# Side-chain swaps in an antibody Fv against a Bacteroidales sorting domain

The target, a secretion system C-terminal sorting domain-containing protein from Bacteroidales, had the sequence: MEKNIQIYPNPTKGRLKVEIAGYENSDRCILRIYNASGQQIFSTHATSSRTELDLSSRANGIYILYISLNDRETTWKIIKK

The starting antibody Fv had the sequence: VH: EVQLVESGGGLVQPGGSLRLSCAASGFIVNIYPMHWVRQAPGKGLEWVASISPTVGKTYYADSVKGRFTISADTSKNTAYLQMNSLRAEDTAVYYCARLETSGPNRAFDYWGQGTLVTVSS VL: DIQMTQSPSSLSASVGDRVTITCRASQSIYNSLAWYQQKPGKAPKLLIYSASTLQSGVPSRFSGSRSGTDFTLTISSLQPEDFATYYCQQLYYYRNFTFGQGTKVEIK

This is the structural model for those sequences.
Amino acid sequence: MEKNIQIYPNPTKGRLKVEIAGYENSDRCILRIYNASGQQIFSTHATSSRTELDLSSRANGIYILYISLNDRETTWKIIKK
Amino acid sequence: EVQLVESGGGLVQPGGSLRLSCAASGFIVNIYPMHWVRQAPGKGLEWVASISPTVGKTYYADSVKGRFTISADTSKNTAYLQMNSLRAEDTAVYYCARLETSGPNRAFDYWGQGTLVTVSS
Amino acid sequence: DIQMTQSPSSLSASVGDRVTITCRASQSIYNSLAWYQQKPGKAPKLLIYSASTLQSGVPSRFSGSRSGTDFTLTISSLQPEDFATYYCQQLYYYRNFTFGQGTKVEIK
Repeated sequence: MEKNIQIYPNPTKGRLKVEIAGYENSDRCILRIYNASGQQIFSTHATSSRTELDLSSRANGIYILYISLNDRETTWKIIKK
Repeated sequence: EVQLVESGGGLVQPGGSLRLSCAASGFIVNIYPMHWVRQAPGKGLEWVASISPTVGKTYYADSVKGRFTISADTSKNTAYLQMNSLRAEDTAVYYCARLETSGPNRAFDYWGQGTLVTVSS
Repeated sequence: DIQMTQSPSSLSASVGDRVTITCRASQSIYNSLAWYQQKPGKAPKLLIYSASTLQSGVPSRFSGSRSGTDFTLTISSLQPEDFATYYCQQLYYYRNFTFGQGTKVEIK
């Protein structure tokens, strides 16, 4: 029921983790990353309490991480250095 | 420094339309969710609408759905609230606000000074 | 939709008093609650985010706490500039960013 989302490191050098406290196998969790221009550059589903994302091949700058966890939608400013 | 400046308020008759603007400086509107919050005279704060421009998501309070449209123009660094079919109960000071999304913390960390909308015959 | 029930709606206090304002969420919002101060004719000002963390520049006499779905704003020693209206707000559900009804803190 109560779920907490943590994203680290932020700023990142390219790799980051999305950690969901209270994750259950029945959860539906969609993760999408957009660049600052609004292009979707990555989309995946969480399959455990921890999902690794990799922006190492992407330009430095600001990205927006969208998370839909059981239809609860949030957005997160991610800084890649 | 971060600043938000609302404009476009005024006197309008019931059934009329008005467009509010929220000009932002010190940050790029496309990066942060933007919000409209209103406050009727002598009343509390009421969230009205939100936009996450990069993701393309919009959200509305039930009291304004179908009548109000929130939008953003990245080239002008400005958010808008198009208000149609205005009613007397829409009379309020309208604030725009920014949602902080860096890290785990969430709050409306910056607010404009508000613009008054009066809907009266 | 989530409801935020704030109490009391108003209170009278003297400078130096300890003031406590409460907010209850109708369902779990974890720590995603903010407190704002608003003075007449002014925009709201962020005081506390994540239930208990002070915003930069906010005096340490302000504190926030959480117990389940119950949230408390405390002013340990009320100052003349603290007479204002206070609002809580949930930020867990993006689909509505519900505010409490407000608490007006007045001079006794």

The site lay mainly on the target's strands. It comprised a hydrophobic patch (Y34, I62, I64 and Y66), the stretch from R72 to K77, and the N-terminal residues E2 to N4. In the starting model, VH covered the patch and K77, VL met the N-terminus, and both touched the stretch.

Binding was never measured, and every structure and outcome here is a computed prediction. Binder residues carry the prefix VH or VL and are numbered sequentially along each chain; residues without a prefix belong to the target. Each step modified the best design so far, called the parent.

## K77 and the light-chain contacts

Given VH Y32->D, the first variant was expected to surpass the starting design in binding. The CDR-H1 tyrosine had packed against K77 and hydrogen-bonded to it, whereas the aspartate formed a salt bridge. A complementary charge probably suited this lysine better than a neutral ring did. The variant became the parent.

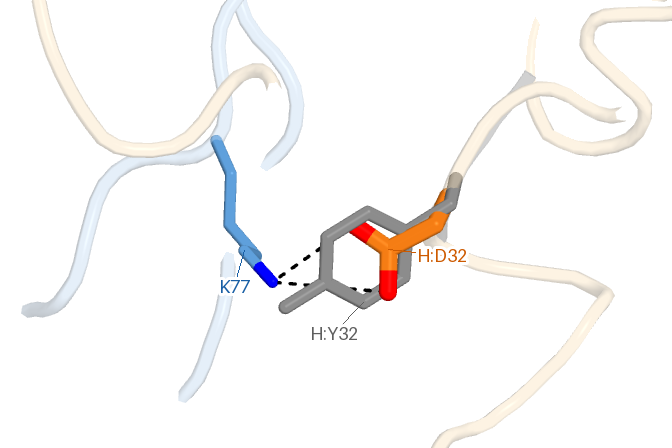
VH Y32->D beside K77, with the old side chain in gray, the new one in orange and the target in blue. Only one of the repeated predictions is pictured each time, with dashes for its possible hydrogen bonds; the discussion ignores those that don't recur across predictions.

Step 2 evaluated VL Y94->W, in CDR-L3, and predicted binding was about as strong as the parent's. The tyrosine had lain against E73 and T74 and hydrogen-bonded to the T75 backbone. Tryptophan lacked that bond but packed against T74 and T75, perhaps an even trade. The swap was not adopted.

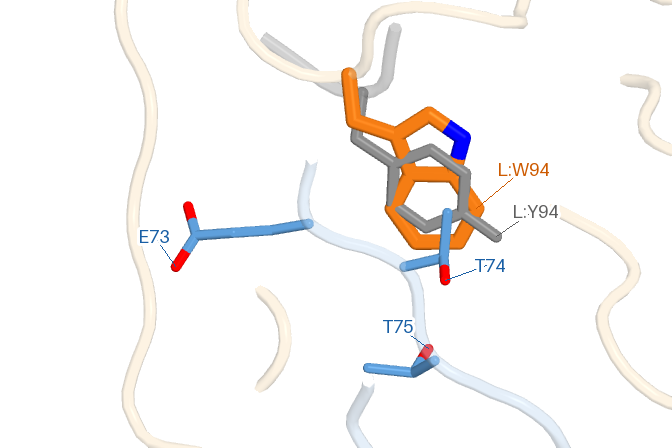
VL Y94->W with E73, T74 and T75.

Introduced in step 3, VH I31->V + VH P33->H + VL Y92->Q + VL R95->Y produced a large loss in predicted binding. VL Q92 kept the tyrosine's hydrogen bond to the K3 backbone but lost its hold on R72. VL Y95 gave up the arginine's salt bridge to E73 and its bond to the D71 backbone, while VH V31 no longer reached K77. A new hydrogen bond from VH H33 to T75 apparently could not compensate, and the parent stayed.

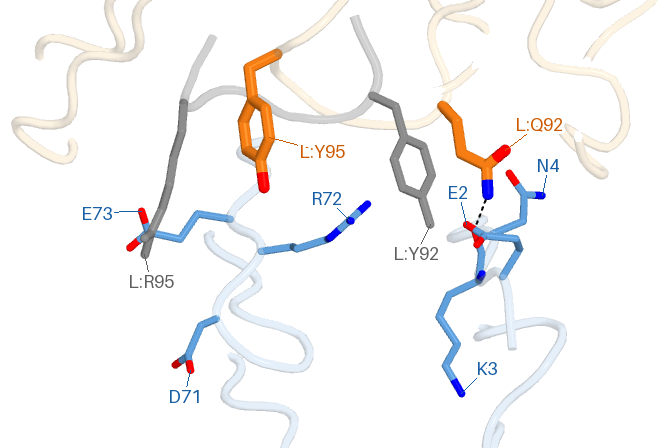
VL Y92->Q + VL R95->Y with E2 to N4 and D71 to E73.

In step 4, VH P33->R + VH Y59->V + VL Y92->F + VL Y94->A appeared strongly detrimental to modelled binding and was discarded. VL F92 still lay against R72, but the hydrogen bonds to K3 and R72 were gone. VH V59 lost the tyrosine's bond to E73, VL A94 only grazed that glutamate, and VH R33 found no firm partner. Removing these tyrosines together probably cost both buried surface and polar anchoring.

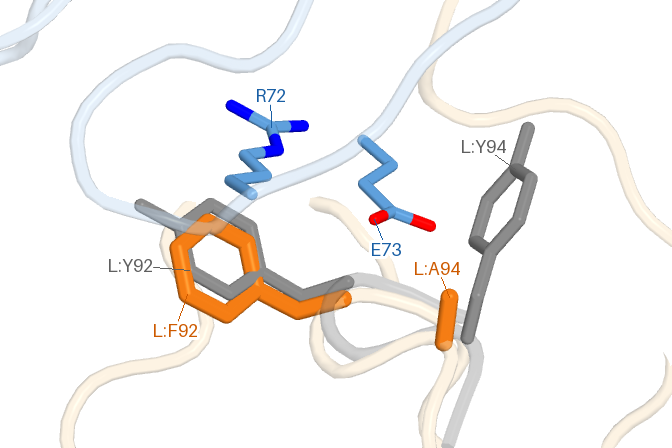
VL Y92->F + VL Y94->A with R72 and E73, the old binder superposed on the new pose.

Given VL Y30->R, the step 5 variant was expected to fall short of the parent, which was retained. Like the CDR-L1 tyrosine, arginine packed against E2 and N4, and it added a salt bridge to E2. The contacts did not readily explain the decline, although E2 already had a partner in framework residue VL R66 and may have had little use for another.

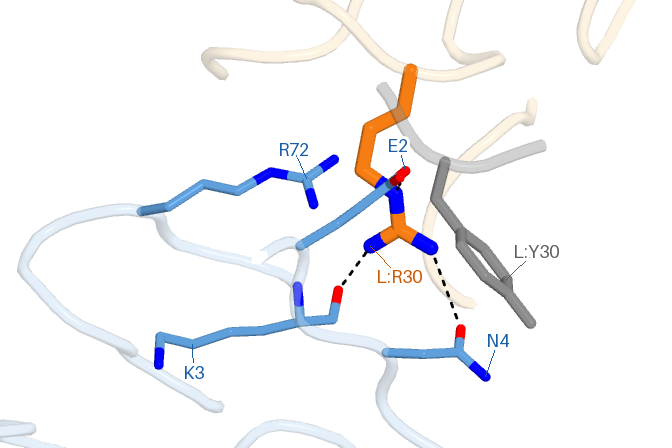
VL Y30->R with E2, K3, N4 and R72.

## The hydrophobic patch and the VL tyrosines

Step 6 evaluated VH N30->Q + VH T54->I + VH V55->I, and this binder was predicted to bind more strongly than the parent. In CDR-H2, VH I54 kept the threonine's contacts with Y34 and I64 and extended to A36 and G38. VH I55 covered Y34, Y66 and T75, as valine had. VH Q30 lost the asparagine's hydrogen bond to the A36 backbone, so better nonpolar coverage seemed the likelier source of the gain, though no swap was isolated. All three were carried forward.

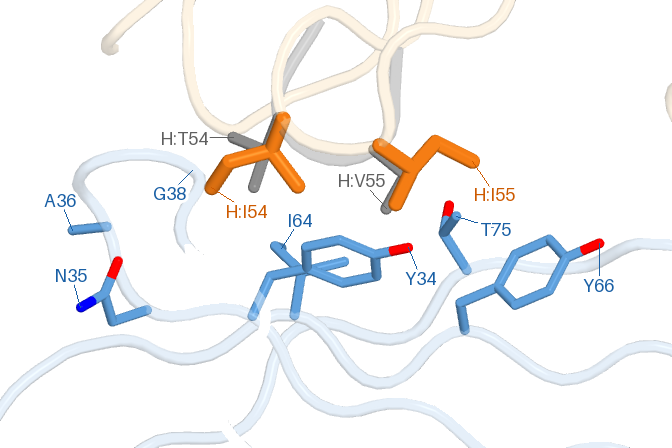
VH T54->I + VH V55->I with Y34, A36, G38, I64, Y66 and T75.

Introduced into this new parent in step 7, VL Y94->W produced essentially no net change in predicted binding and was set aside. The indole spanned E73, T74 and T75, but the tyrosine's bond to the T75 backbone was again lost. Either aromatic ring seemed to serve.

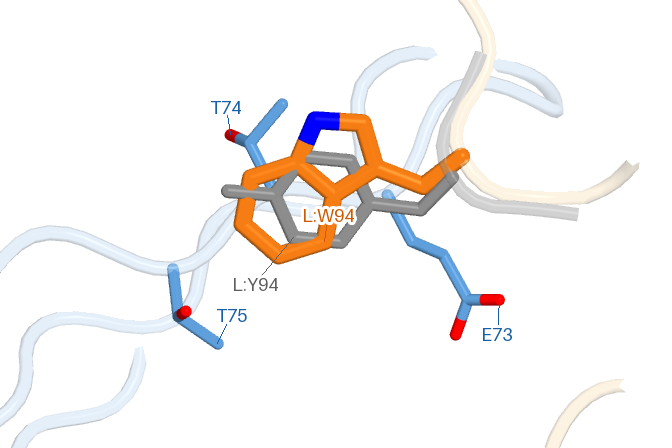
VL Y94->W alongside E73, T74 and T75.

In step 8, VL Y30->S appeared inconsequential for modelled binding, and the parent was unchanged. Serine still touched E2 and replaced the ring's packing on N4 with a hydrogen bond. The position therefore seemed not to need bulk, even though it had disfavored arginine.

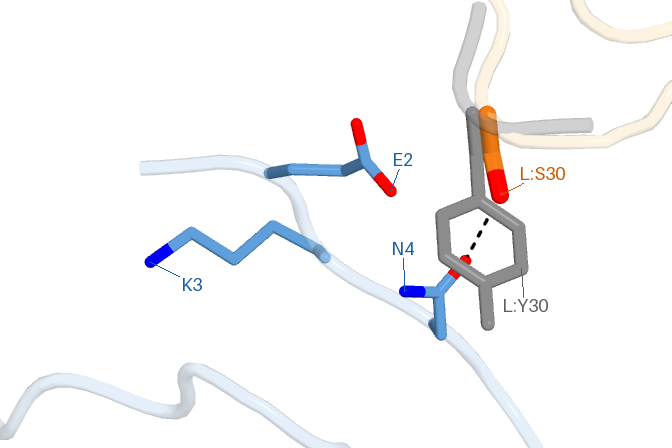
VL Y30->S with E2, K3 and N4.

## CDR-H3 and the surrounding loops

Given VH Q30->G + VH I54->V + VH T101->W + VH S102->T, the step 9 variant was expected to fall far short of the parent and was dropped. VH T101, in CDR-H3, had paired backbone to backbone with K77, much as neighboring strands do. Tryptophan spread over I64 and T75 to K77, but that pairing disappeared. VH T102 barely reached K77, VH V54 withdrew from A36 and G38, and VH G30 made no lasting contact. The lost pairing was a plausible cause, though not a separable one.

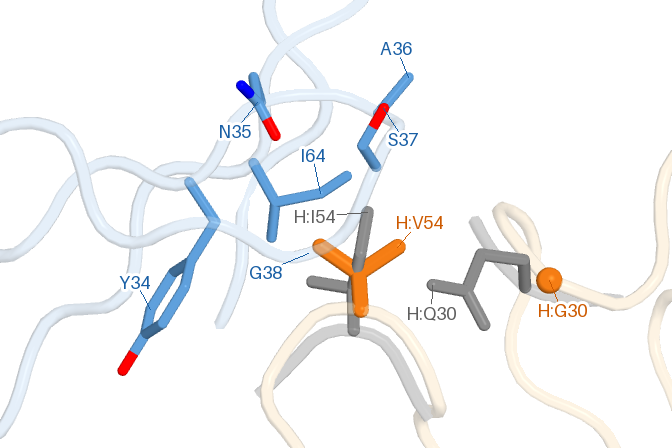
VH I54->V + VH Q30->G with Y34 to G38 and I64.

Step 10 evaluated VH Q30->E + VH S102->N + VL Y92->G + VL R95->K, which was predicted to bind much more weakly and was rejected. Glycine gave up the hold of VL Y92 on K3 and R72, and lysine did not reproduce the salt bridge from VL R95 to E73. VH E30 found no partner, while VH N102 exchanged packing on K77 for a hydrogen bond to N10. The CDR-L3 losses probably outweighed that new bond.

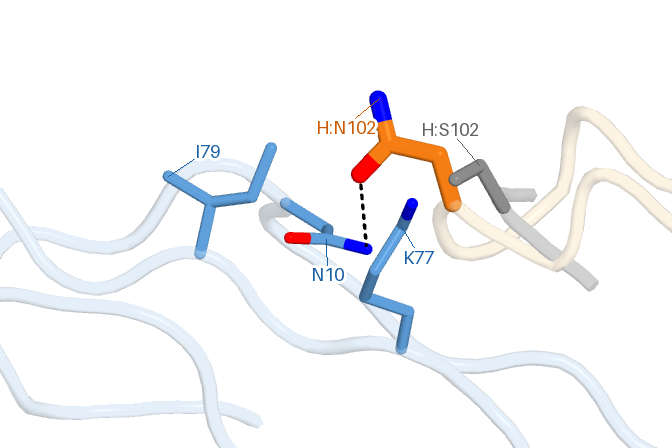
VH S102->N with N10, K77 and I79.

Introduced in step 11, VL S32->A produced no appreciable change in predicted binding and was not kept. Neither side chain steadily touched the target, so the hydroxyl presumably had little to contribute.

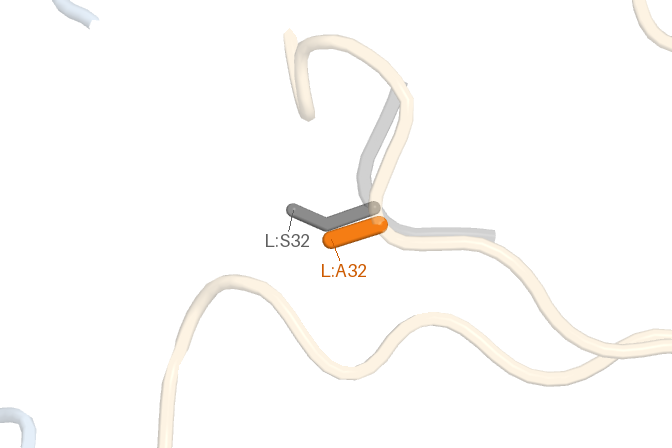
VL S32->A, with no target residue near enough to be shown.

In step 12, VH S52->I + VH I54->V + VL Y30->S + VL Y94->W appeared beneficial to modelled binding. VH I52 packed against T75, which serine had only brushed, and VH V54 retained Y34 and I64 while releasing A36 and G38. VL S30 touched E2, and VL W94 covered T74 and T75. In CDR-H3, VH P104 took over from VH R106 against W76. Since each VL swap had been neutral alone, the reshaped CDR-H2 was the likelier explanation, although the swaps may have cooperated. This variant became the parent.

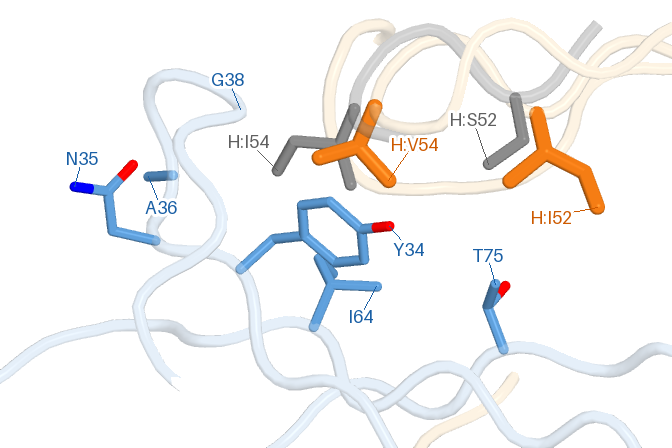
VH I54->V + VH S52->I with Y34, A36, G38, I64 and T75.

## Both sides of the D71 to K77 stretch

Given VH I55->S + VH K57->T + VL R95->K, the step 13 variant was expected to bind less well than the parent, which stood. Serine touched Y66 but abandoned Y34 and T75. VH T57 reduced the salt bridge with E73 to a hydrogen bond and packing, and VL K95 lost the bridge that arginine had by then formed with D71. Thinner packing and weaker charge pairing could both have contributed.

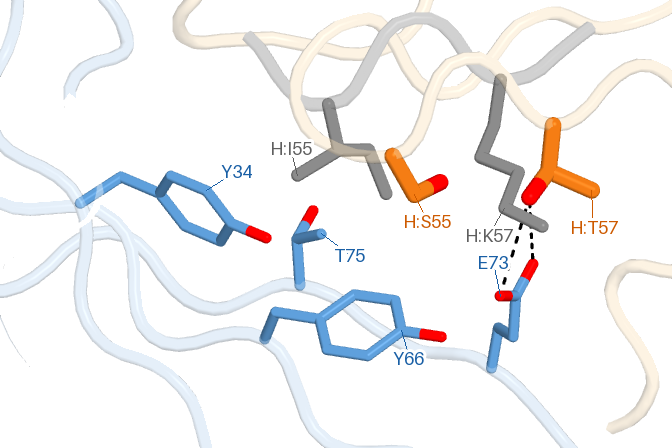
VH I55->S + VH K57->T with Y34, Y66, E73 and T75.

Step 14 evaluated VH I55->V + VH T101->I + VH S102->T, and predicted binding was weaker than the parent's. VH V55 no longer reached Y66. VH I101 kept the backbone pairing with K77 and added packing on T75 and K77, but, lacking a hydroxyl, lost the threonine's further bond to the K77 backbone. VH T102 preserved the serine's backbone bond to N10. The added packing seemingly did not repay the losses, and the swaps were discarded.

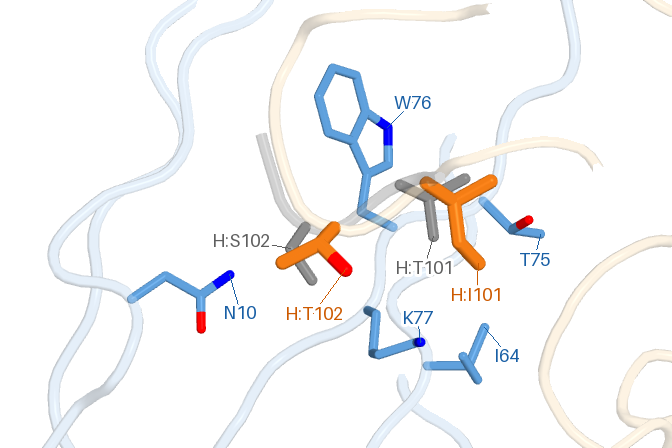
VH T101->I + VH S102->T with N10, I64, T75, W76 and K77.

Introduced in step 15, VH Q30->R + VH T101->I + VL W94->E produced a loss in predicted binding and went no further. VH I101 made the same trade as before, and VH R30 lost the bond that glutamine had made to the S37 backbone in this parent. VL E94 touched only T74 and brought a negative charge near E73, probably a poor substitute for a ring.

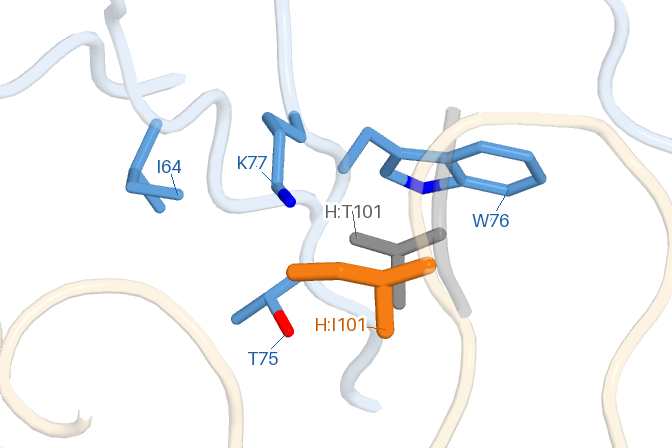
VH T101->I with I64, T75, W76 and K77.

In step 16, VL S28->H + VL S30->G + VL Y92->G + VL Y93->K appeared strongly detrimental to modelled binding, leaving the parent in place. VL H28 packed against E2 where serine had hydrogen-bonded, VL G30 barely met it, and VL K93 lost the tyrosine's faint contact with R72. VL G92 again surrendered the bonds to K3 and R72, which was probably the heaviest cost.

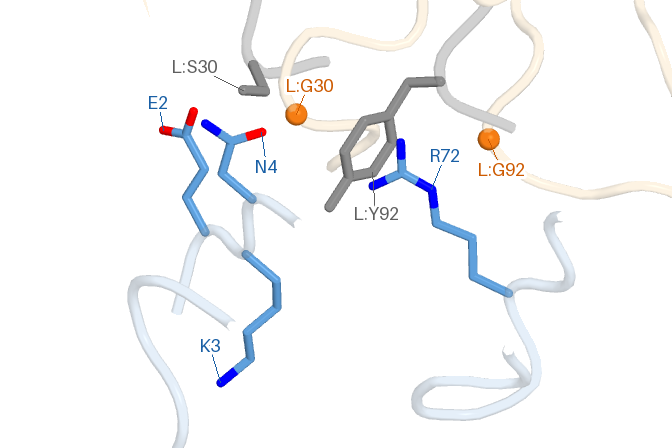
VL Y92->G + VL S30->G with E2, K3, N4 and R72.

Given VH I55->L + VH K57->G + VH T101->I + VH S102->P, the step 17 variant was expected to fall well below the parent and was not adopted. Leucine kept Y34 and Y66 but missed T75, and glycine removed the salt bridge to E73. VH I101 bonded to K77 without the backbone pairing. VH P102 packed against K77 but lost the bond to N10; lacking an amide hydrogen and restricting the backbone, proline may have disturbed the loop.

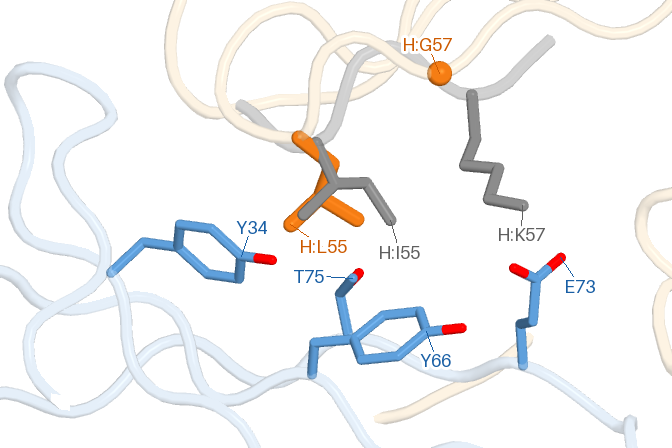
VH I55->L + VH K57->G with Y34, Y66, E73 and T75.

## What the target favored

The best design overall came from step 12 and was predicted to bind far better than the start, with a confidently modelled interface. It carried VH N30->Q + VH Y32->D + VH S52->I + VH T54->V + VH V55->I + VL Y30->S + VL Y94->W.

Its sequence was: VH: EVQLVESGGGLVQPGGSLRLSCAASGFIVQIDPMHWVRQAPGKGLEWVASIIPVIGKTYYADSVKGRFTISADTSKNTAYLQMNSLRAEDTAVYYCARLETSGPNRAFDYWGQGTLVTVSS VL: DIQMTQSPSSLSASVGDRVTITCRASQSISNSLAWYQQKPGKAPKLLIYSASTLQSGVPSRFSGSRSGTDFTLTISSLQPEDFATYYCQQLYYWRNFTFGQGTKVEIK

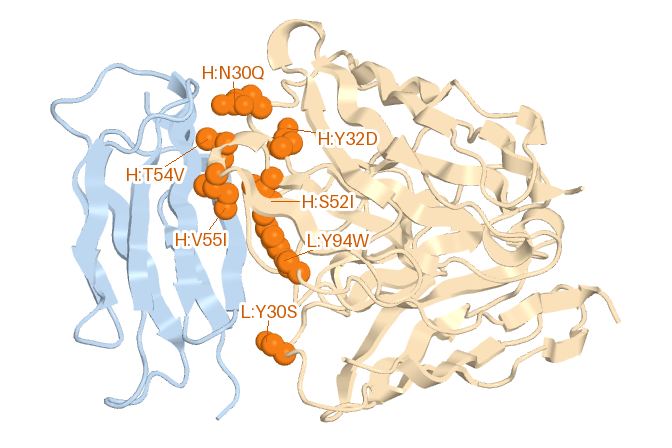
The final complex, with the target in pale blue, the binder in pale orange and the side chains that differ from the start as orange spheres.

The predictions favored aspartate at VH 32 opposite K77, the only gain traced to a single swap. They also favored branched aliphatic side chains at VH 31, 52, 54 and 55, covering the hydrophobic patch and T75. The acidic residues were best met by the existing partners: VH K57 and VH Y59 at E73, VL R95 at D71 or E73, and VL R66 at E2. VL 94 accepted tyrosine or tryptophan, and VL 30 tyrosine or serine.

The predictions argued against replacing VL Y92, which linked K3 and R72, or VH T101, which bonded to the K77 backbone. Every variant that changed either fared worse, although always alongside other swaps. With the same caveat, serine at VH 55, proline at VH 102 and a small or acidic residue at VL 94 were disfavored. Arginine at VL 30 lowered predicted binding on its own, so an extra salt bridge was not sufficient grounds for a swap.